Client: The target is the PA domain of the rat E3 ubiquitin-protein ligase RNF133, and the binder is a nanobody.

Target sequence: SSILKRVAGVVVPPEGKIQNACDPNTSFILPRNKEPWIALIERGGCAFTQKIKVASENGARGVIIYNFPGTGNQVFPMSHQAFEDIVVVMIGNVKGMEILHLI

Starting nanobody: QVQLVESGGGLVQPGGSLRLSCAASGFTSSILDDYWVRQAPGKGPEWLSHMDSDDGSTKYTDSVKGRFTISRDNAKNTLYLQMNSLKPDDTAVYYCVALTFGGRLTIYWGQGTQVTVSS

The predicted pose of the binder on its target:
């Protein structure tokens, strides 16, 4: 196969005002019928591994981390840490905001 | 059907060069972002390079900046990673990754191509 991993799903940001998923009690409004979903999480406040752990524990099939406000479409290098069975990508703040607007 | 086909990996001596290709086909949604990621044995994934599909801007992690160049040929729907001044520490499986959006987000991560830098 030409694709080892493919993750598709409804985009779901953290519930509430805090968008960085650093609080272990962060919640997401999950789609009906256990449809696959991808967490959309703001950079900052904690290590990427914490954000990924929170999303995974809530059942996310993938994680998108977007850069914090004021950075335009600049992306950031993600420190390499083990990601067990979850696909993670990073995008710029502007692109993150555009996706949030469309959902 | 969507396919990402990586090629161009192999064995190369330190100081050498390789060009990796990632041919994309079957996409019905626009690609938002393209990435090159590598994974060395016993390590987690390392995001090397990113290209924004809208403005073509690029970003590199410090360990490859100045040595690796991401580029895209839109006519061939192919992403490239030109790797120069290769070091033993660059030994890894290299993956292309595509992010698409067409009402839903889809992240595609290809099968990978092995790059080995050794004397």

How does it sit?

Consultant: All structures and binding outcomes here are computed in silico, not measured. Numbering is sequential along each chain, not by an antibody scheme. The binder's CDR3 and following framework run alongside target residues Ser2 to Gly9, pairing backbone to backbone. Binder Tyr35 and Trp47 rest against target Val89 and Met90, while binder Asp33, Asp52 and Asp54 form salt bridges with target Lys95.

Client: What about Thr106Asp in CDR3? The threonine lies against target Arg6 and Ala8.

Consultant: Predicted binding is improved, making this the best design so far. Aspartate keeps the Ala8 contact and adds a salt bridge to Arg6, probably the source of the gain. Binder Gln111 also picks up contacts with target Ser1 and Ile3.

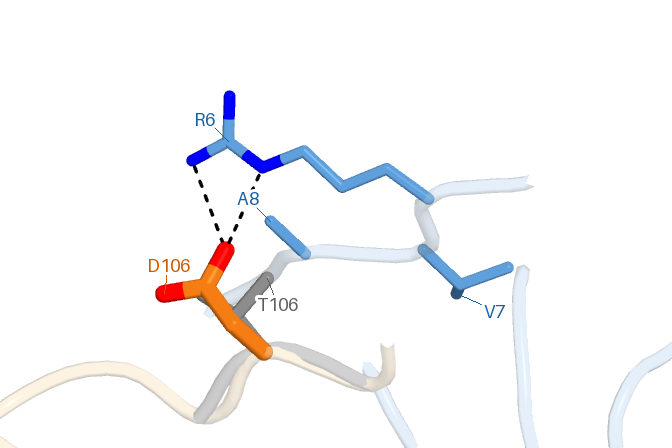
Thr106Asp beside target Arg6, Val7 and Ala8, with the old side chain gray, the new one orange and target residues blue. Dashes in these pictures mark polar contacts in a single prediction; the text follows the consensus of the predictions, so the two can differ.

Client: Suppose we add Leu32Tyr in CDR1 and Leu99Ile in CDR3. Leu32 touches target Lys95, with a backbone hydrogen bond, and Leu99 touches target Ile64.

Consultant: That variant ranks far worse and is dropped. Tyr32 reaches target Glu98 and Ile99, and the new isoleucine meets target Val89 instead of Ile64. However, binder Trp47 and Lys59 lose target Val75. The nanobody may sit differently, but neither mutation can be singled out.

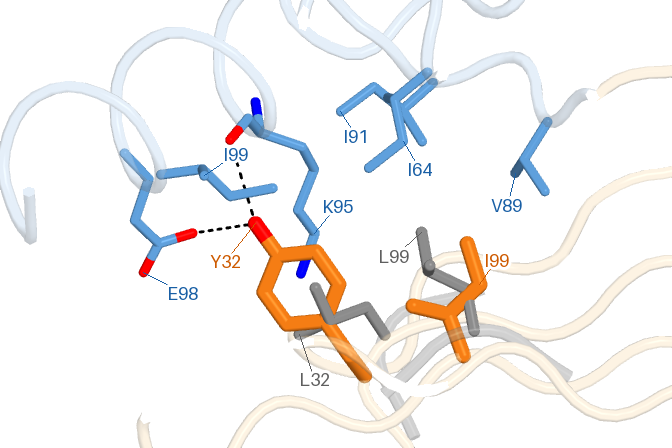
Leu32Tyr and Leu99Ile with target Ile64, Val89, Lys95, Glu98 and Ile99.

Client: And Arg104Tyr with Leu105Ile, both in CDR3? Arg104 touches target Gly9. Leu105 pairs with the Gly9 backbone and nestles against target Val11, Ile38 and Ile64.

Consultant: The calculation favors the pair, and both join the best design so far. Tyr104 covers target Val10 as well as Gly9, while Ile105 keeps the leucine's partners. An aromatic ring may suit this nonpolar stretch better than a charged group, though the two effects cannot be separated.

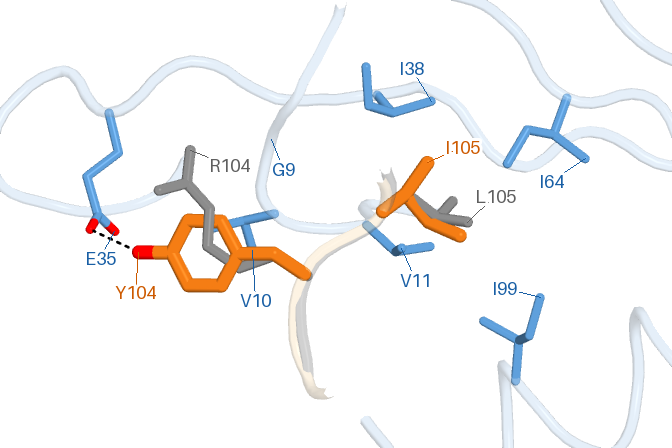
Arg104Tyr and Leu105Ile with target Gly9, Val10, Val11, Ile38 and Ile64.

Client: In CDR2, Asp55 only grazes target Asn73. What does Asp55Ser do?

Consultant: It ranks better and is carried forward. Serine settles against Asn73, and binder Ser57 and His50 gain hydrogen bonds to the target backbone at Asn73 and Met90, respectively. A smaller, neutral residue plausibly lets this acidic loop fit more closely.

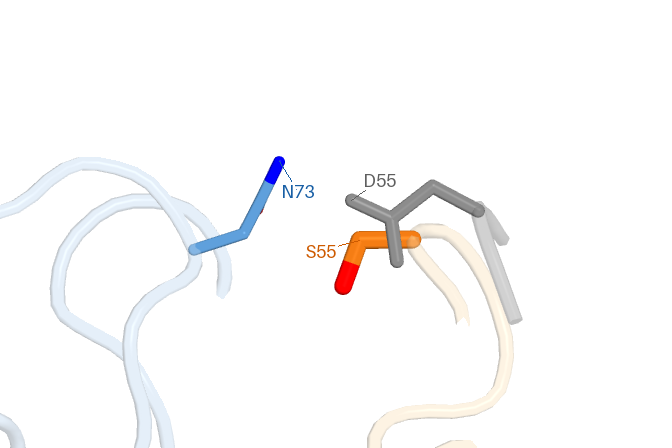
Asp55Ser beside target Asn73.

Client: How about Gly102Asp? That CDR3 glycine makes no lasting contact with the target.

Consultant: Predicted binding is essentially unchanged, so glycine stays. The aspartate finds no steady partner either, which probably explains why the charge matters little.

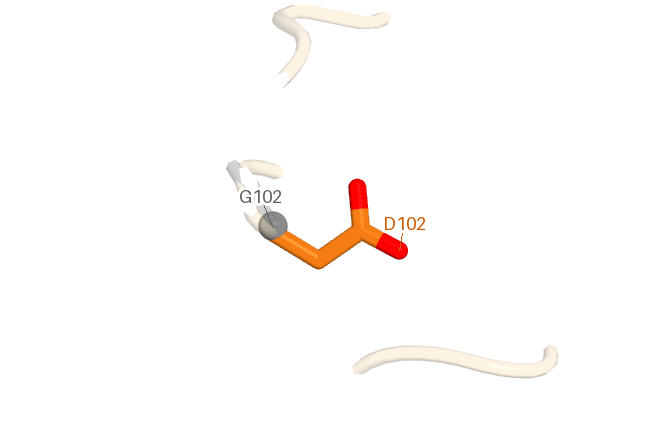
Gly102Asp, with no target residue near enough to draw.

Client: Take Leu32Ile with Asp34Met in CDR1. Leu32 contacts target Lys95, while Asp34 has no consistent target partner.

Consultant: This variant underperforms the best design so far in silico and is set aside. Ile32 keeps the Lys95 contacts, and Met34 stays unengaged. The contacts explain neither the decline nor which mutation causes it.

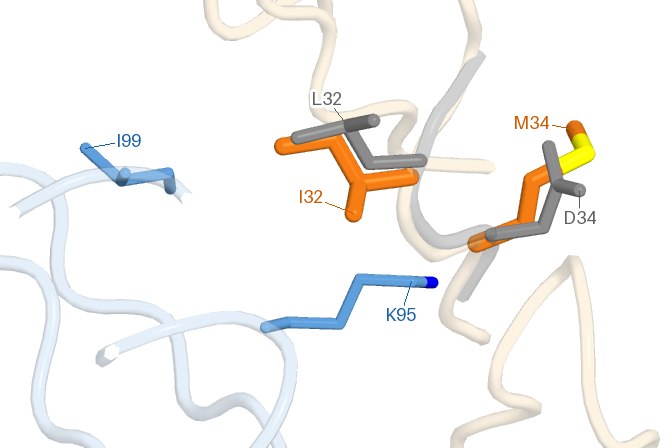
Leu32Ile and Asp34Met with target Lys95 and Ile99.

Client: Ile107 in CDR3 pairs with the backbone of target Val7 and leans on target Val87 and Val89. What happens with Ile107Trp?

Consultant: Predicted binding is sharply reduced, so isoleucine stays. The complex has no reliable predicted arrangement, leaving no new contacts to trust. Tryptophan may be too bulky to fit against the valines while the backbones pair.

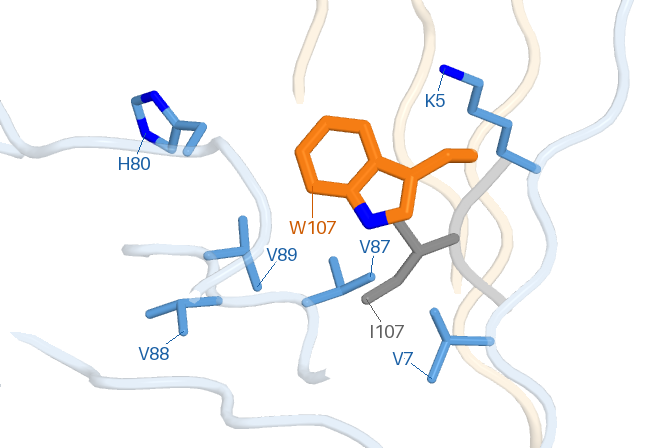
Ile107Trp with target Val7, Val87 and Val89 among its neighbors.

Client: And Ile107Tyr, at that same spot against the target valines?

Consultant: The calculation strongly disfavors it, and it is discarded. The binder's placement is again uncertain. Even this smaller ring, with its polar hydroxyl, seems a poor substitute for a compact aliphatic side chain.

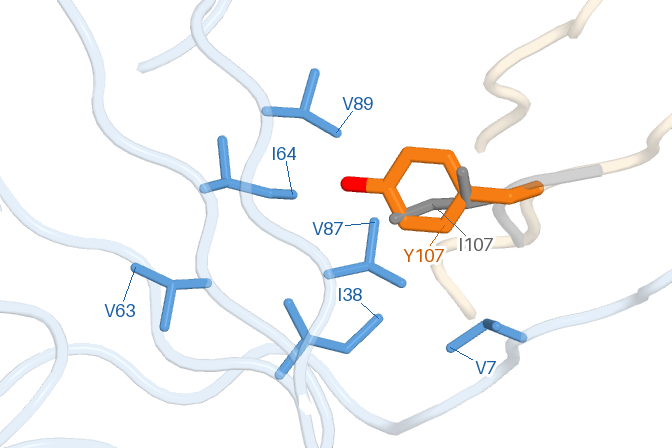
Ile107Tyr with target Val7, Ile38, Ile64, Val87 and Val89.

Client: Asp106 forms the salt bridge to target Arg6. How does Asp106Tyr fare?

Consultant: It ranks worse, and aspartate remains. Tyrosine lies against target Arg6 and Ala8 but cannot supply the opposite charge, a likely reason. Binder Val2 and Leu4 also lose contacts in the target's Ser2–Ile3 segment.

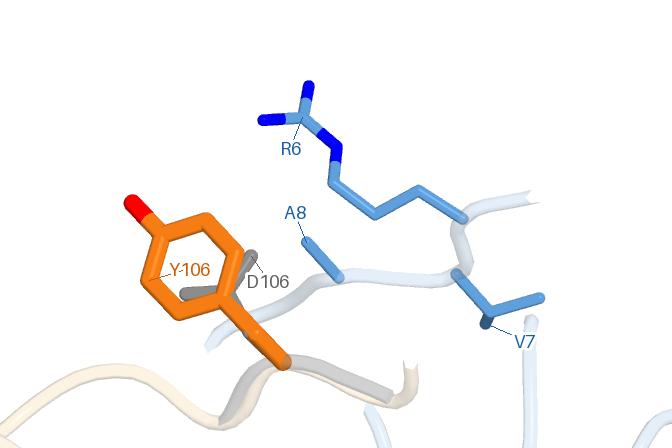
Asp106Tyr beside target Arg6, Val7 and Ala8.

Client: What about Ile107Arg, replacing the isoleucine against target Val87 and Val89?

Consultant: It underperforms badly in silico and is not kept. No dependable binding geometry emerges. Burying a long, charged side chain among valines should be costly, and all three replacements suggest a snug hydrophobic site.

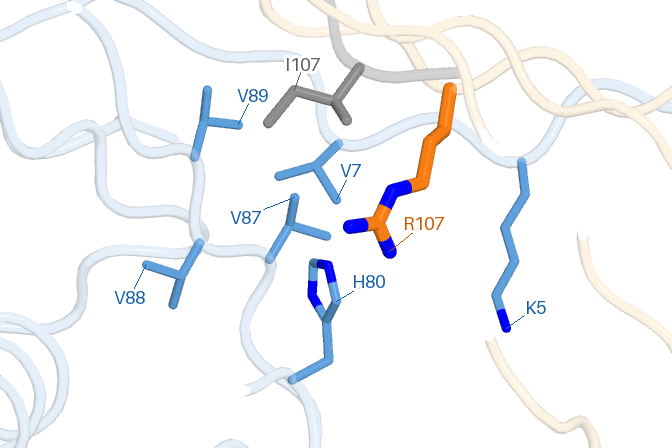
Ile107Arg with target Lys5, Val7, His80, Val87 and Val89.

Client: Suppose Asp106Thr restores the starting residue in place of the aspartate paired with target Arg6?

Consultant: Predicted binding is greatly reduced against the best design so far, so the reversal is rejected. Threonine touches target Arg6 and Ala8 without a salt bridge, and binder Val2 and Leu4 lose the same contacts as with tyrosine. The charge pair appears to matter even after the other changes.

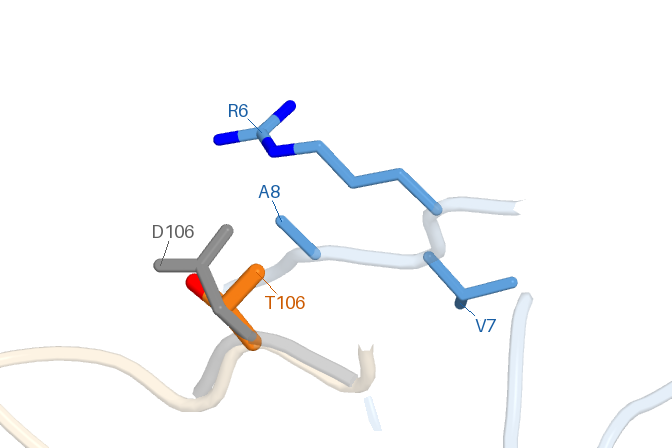
Asp106Thr beside target Arg6, Val7 and Ala8.

Client: In CDR1, Asp33 touches target Ile91 and forms a salt bridge with target Lys95. What of Asp33Asn?

Consultant: It ranks about the same and is not adopted. Asparagine keeps Ile91 and gives up the salt bridge, while binder Ser53 gains a hydrogen bond to Lys95 and other CDR2 contacts shift. With binder Asp52 and Asp54 nearby, the lysine probably has partners enough.

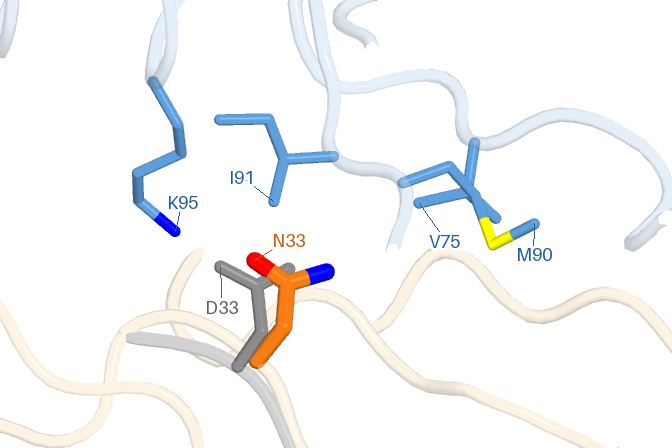
Asp33Asn with target Val75, Met90, Ile91 and Lys95.

Client: And Ile105Trp? The isoleucine pairs with the target's Gly9 backbone and sits among target Val11, Ile38 and Ile64.

Consultant: The calculation disfavors it, so Ile105 stays. Tryptophan keeps Gly9 and Val11 but trades Ile38 and Ile64 for target Ile99, and binder Leu32 loses target Lys95. The ring seems too large for the hollow that leucine and isoleucine both occupy.

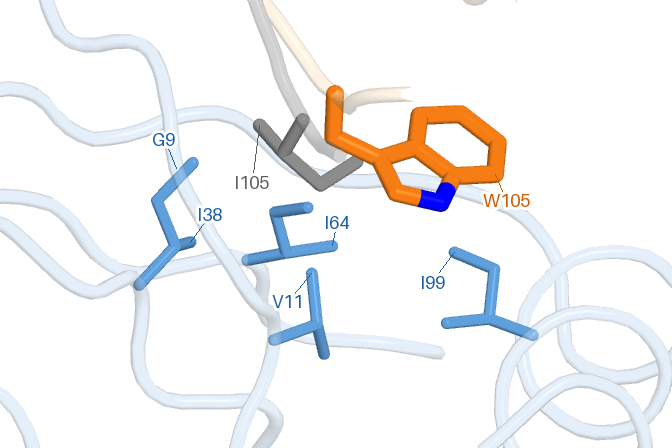
Ile105Trp with target Gly9, Val11, Ile38, Ile64 and Ile99.

Client: Consider Asp106Glu with Tyr108His in CDR3. Asp106 pairs with target Arg6, and Tyr108 rests on target Ile3 and Arg6.

Consultant: Together they rank worse, and neither is kept. Glutamate preserves the salt bridge and touches target Ala8, but histidine loses Ile3, as do binder Val2 and Leu4. Poorer coverage of Ile3 or the longer acid could be responsible; the salt bridge alone does not secure the ranking.

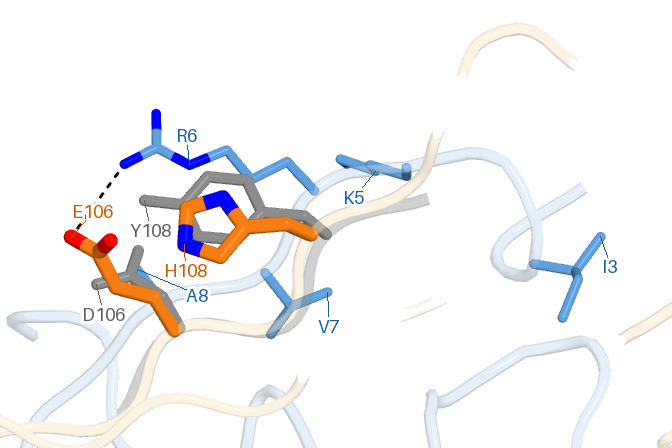
Asp106Glu and Tyr108His with target Ile3, Arg6 and Ala8.

Client: Ser55 in CDR2 lies against target Asn73. How does Ser55Gly compare?

Consultant: Predicted binding is reduced, so serine remains. Glycine makes no steady target contact. Binder Ser53 gains a hydrogen bond to target Lys95, but Asp33 loses its salt bridge there, and binder His50 loses its hydrogen bond to target Met90. Smallness alone seems insufficient, perhaps because glycine loosens the loop.

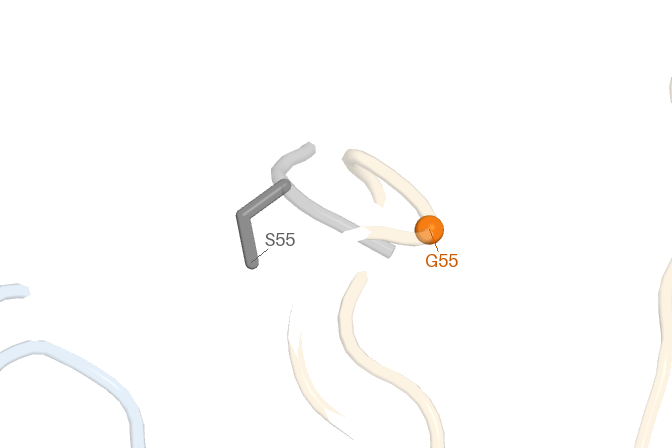
Ser55Gly, with the old binder overlaid on the new pose and no target residue near enough to draw.

Client: What about Ser57Asp in CDR2 with Phe101Ser in CDR3? Ser57 hydrogen-bonds to the target's Asn73 backbone, and Phe101 contacts target Val11, Ile99, Leu102 and Ile103.

Consultant: The variant underperforms in silico and is dropped. Neither new residue holds a steady target contact, and binder Asp54 loses its salt bridge to target Lys95. Uncovering the hydrophobic patch and losing the hydrogen bond could both contribute.

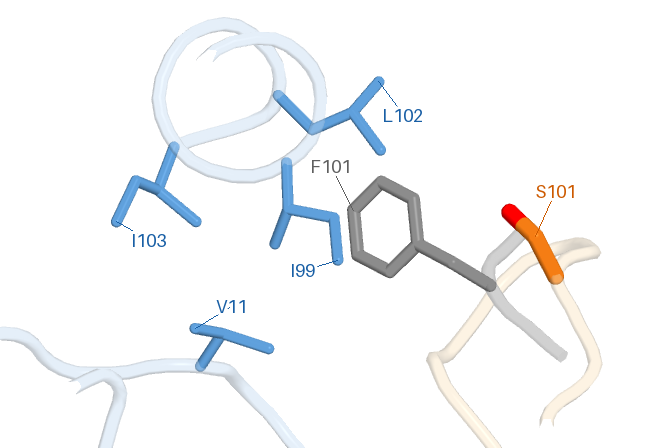
Phe101Ser with target Val11, Ile99, Leu102 and Ile103.

Client: Which design comes out best overall?

Consultant: The one carrying Asp55Ser, Arg104Tyr, Leu105Ile and Thr106Asp. It ranks far better than the start, and its interface is predicted with confidence.

Final nanobody: QVQLVESGGGLVQPGGSLRLSCAASGFTSSILDDYWVRQAPGKGPEWLSHMDSDSGSTKYTDSVKGRFTISRDNAKNTLYLQMNSLKPDDTAVYYCVALTFGGYIDIYWGQGTQVTVSS

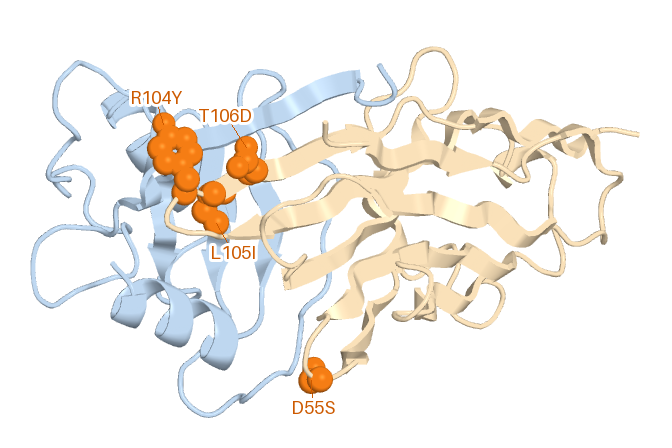
The final complex, with the target pale blue, the binder pale orange and side chains that differ from the start as orange spheres.

Client: So what does this target want from a binder?

Consultant: The predictions favor backbone pairing along its N-terminal strand, with side chains matched to each neighbor. That means a compact aliphatic residue at binder 105 for target Val11, Ile38 and Ile64, aspartate at 106 for target Arg6, and isoleucine at 107 for target Val87 and Val89. The best design also has aromatics at 101, 104 and 108 covering nonpolar surface, though none is tested alone.

In CDR2, serine at 55 is favored beside target Asn73. Acidic residues surround target Lys95, but the charge at binder 33 appears dispensable, and adding one at 102 brings no predicted benefit. The calculations argue against tryptophan at 105, threonine or tyrosine at 106, aspartate or glycine at 55 and, most consistently, large aromatic or charged residues at 107.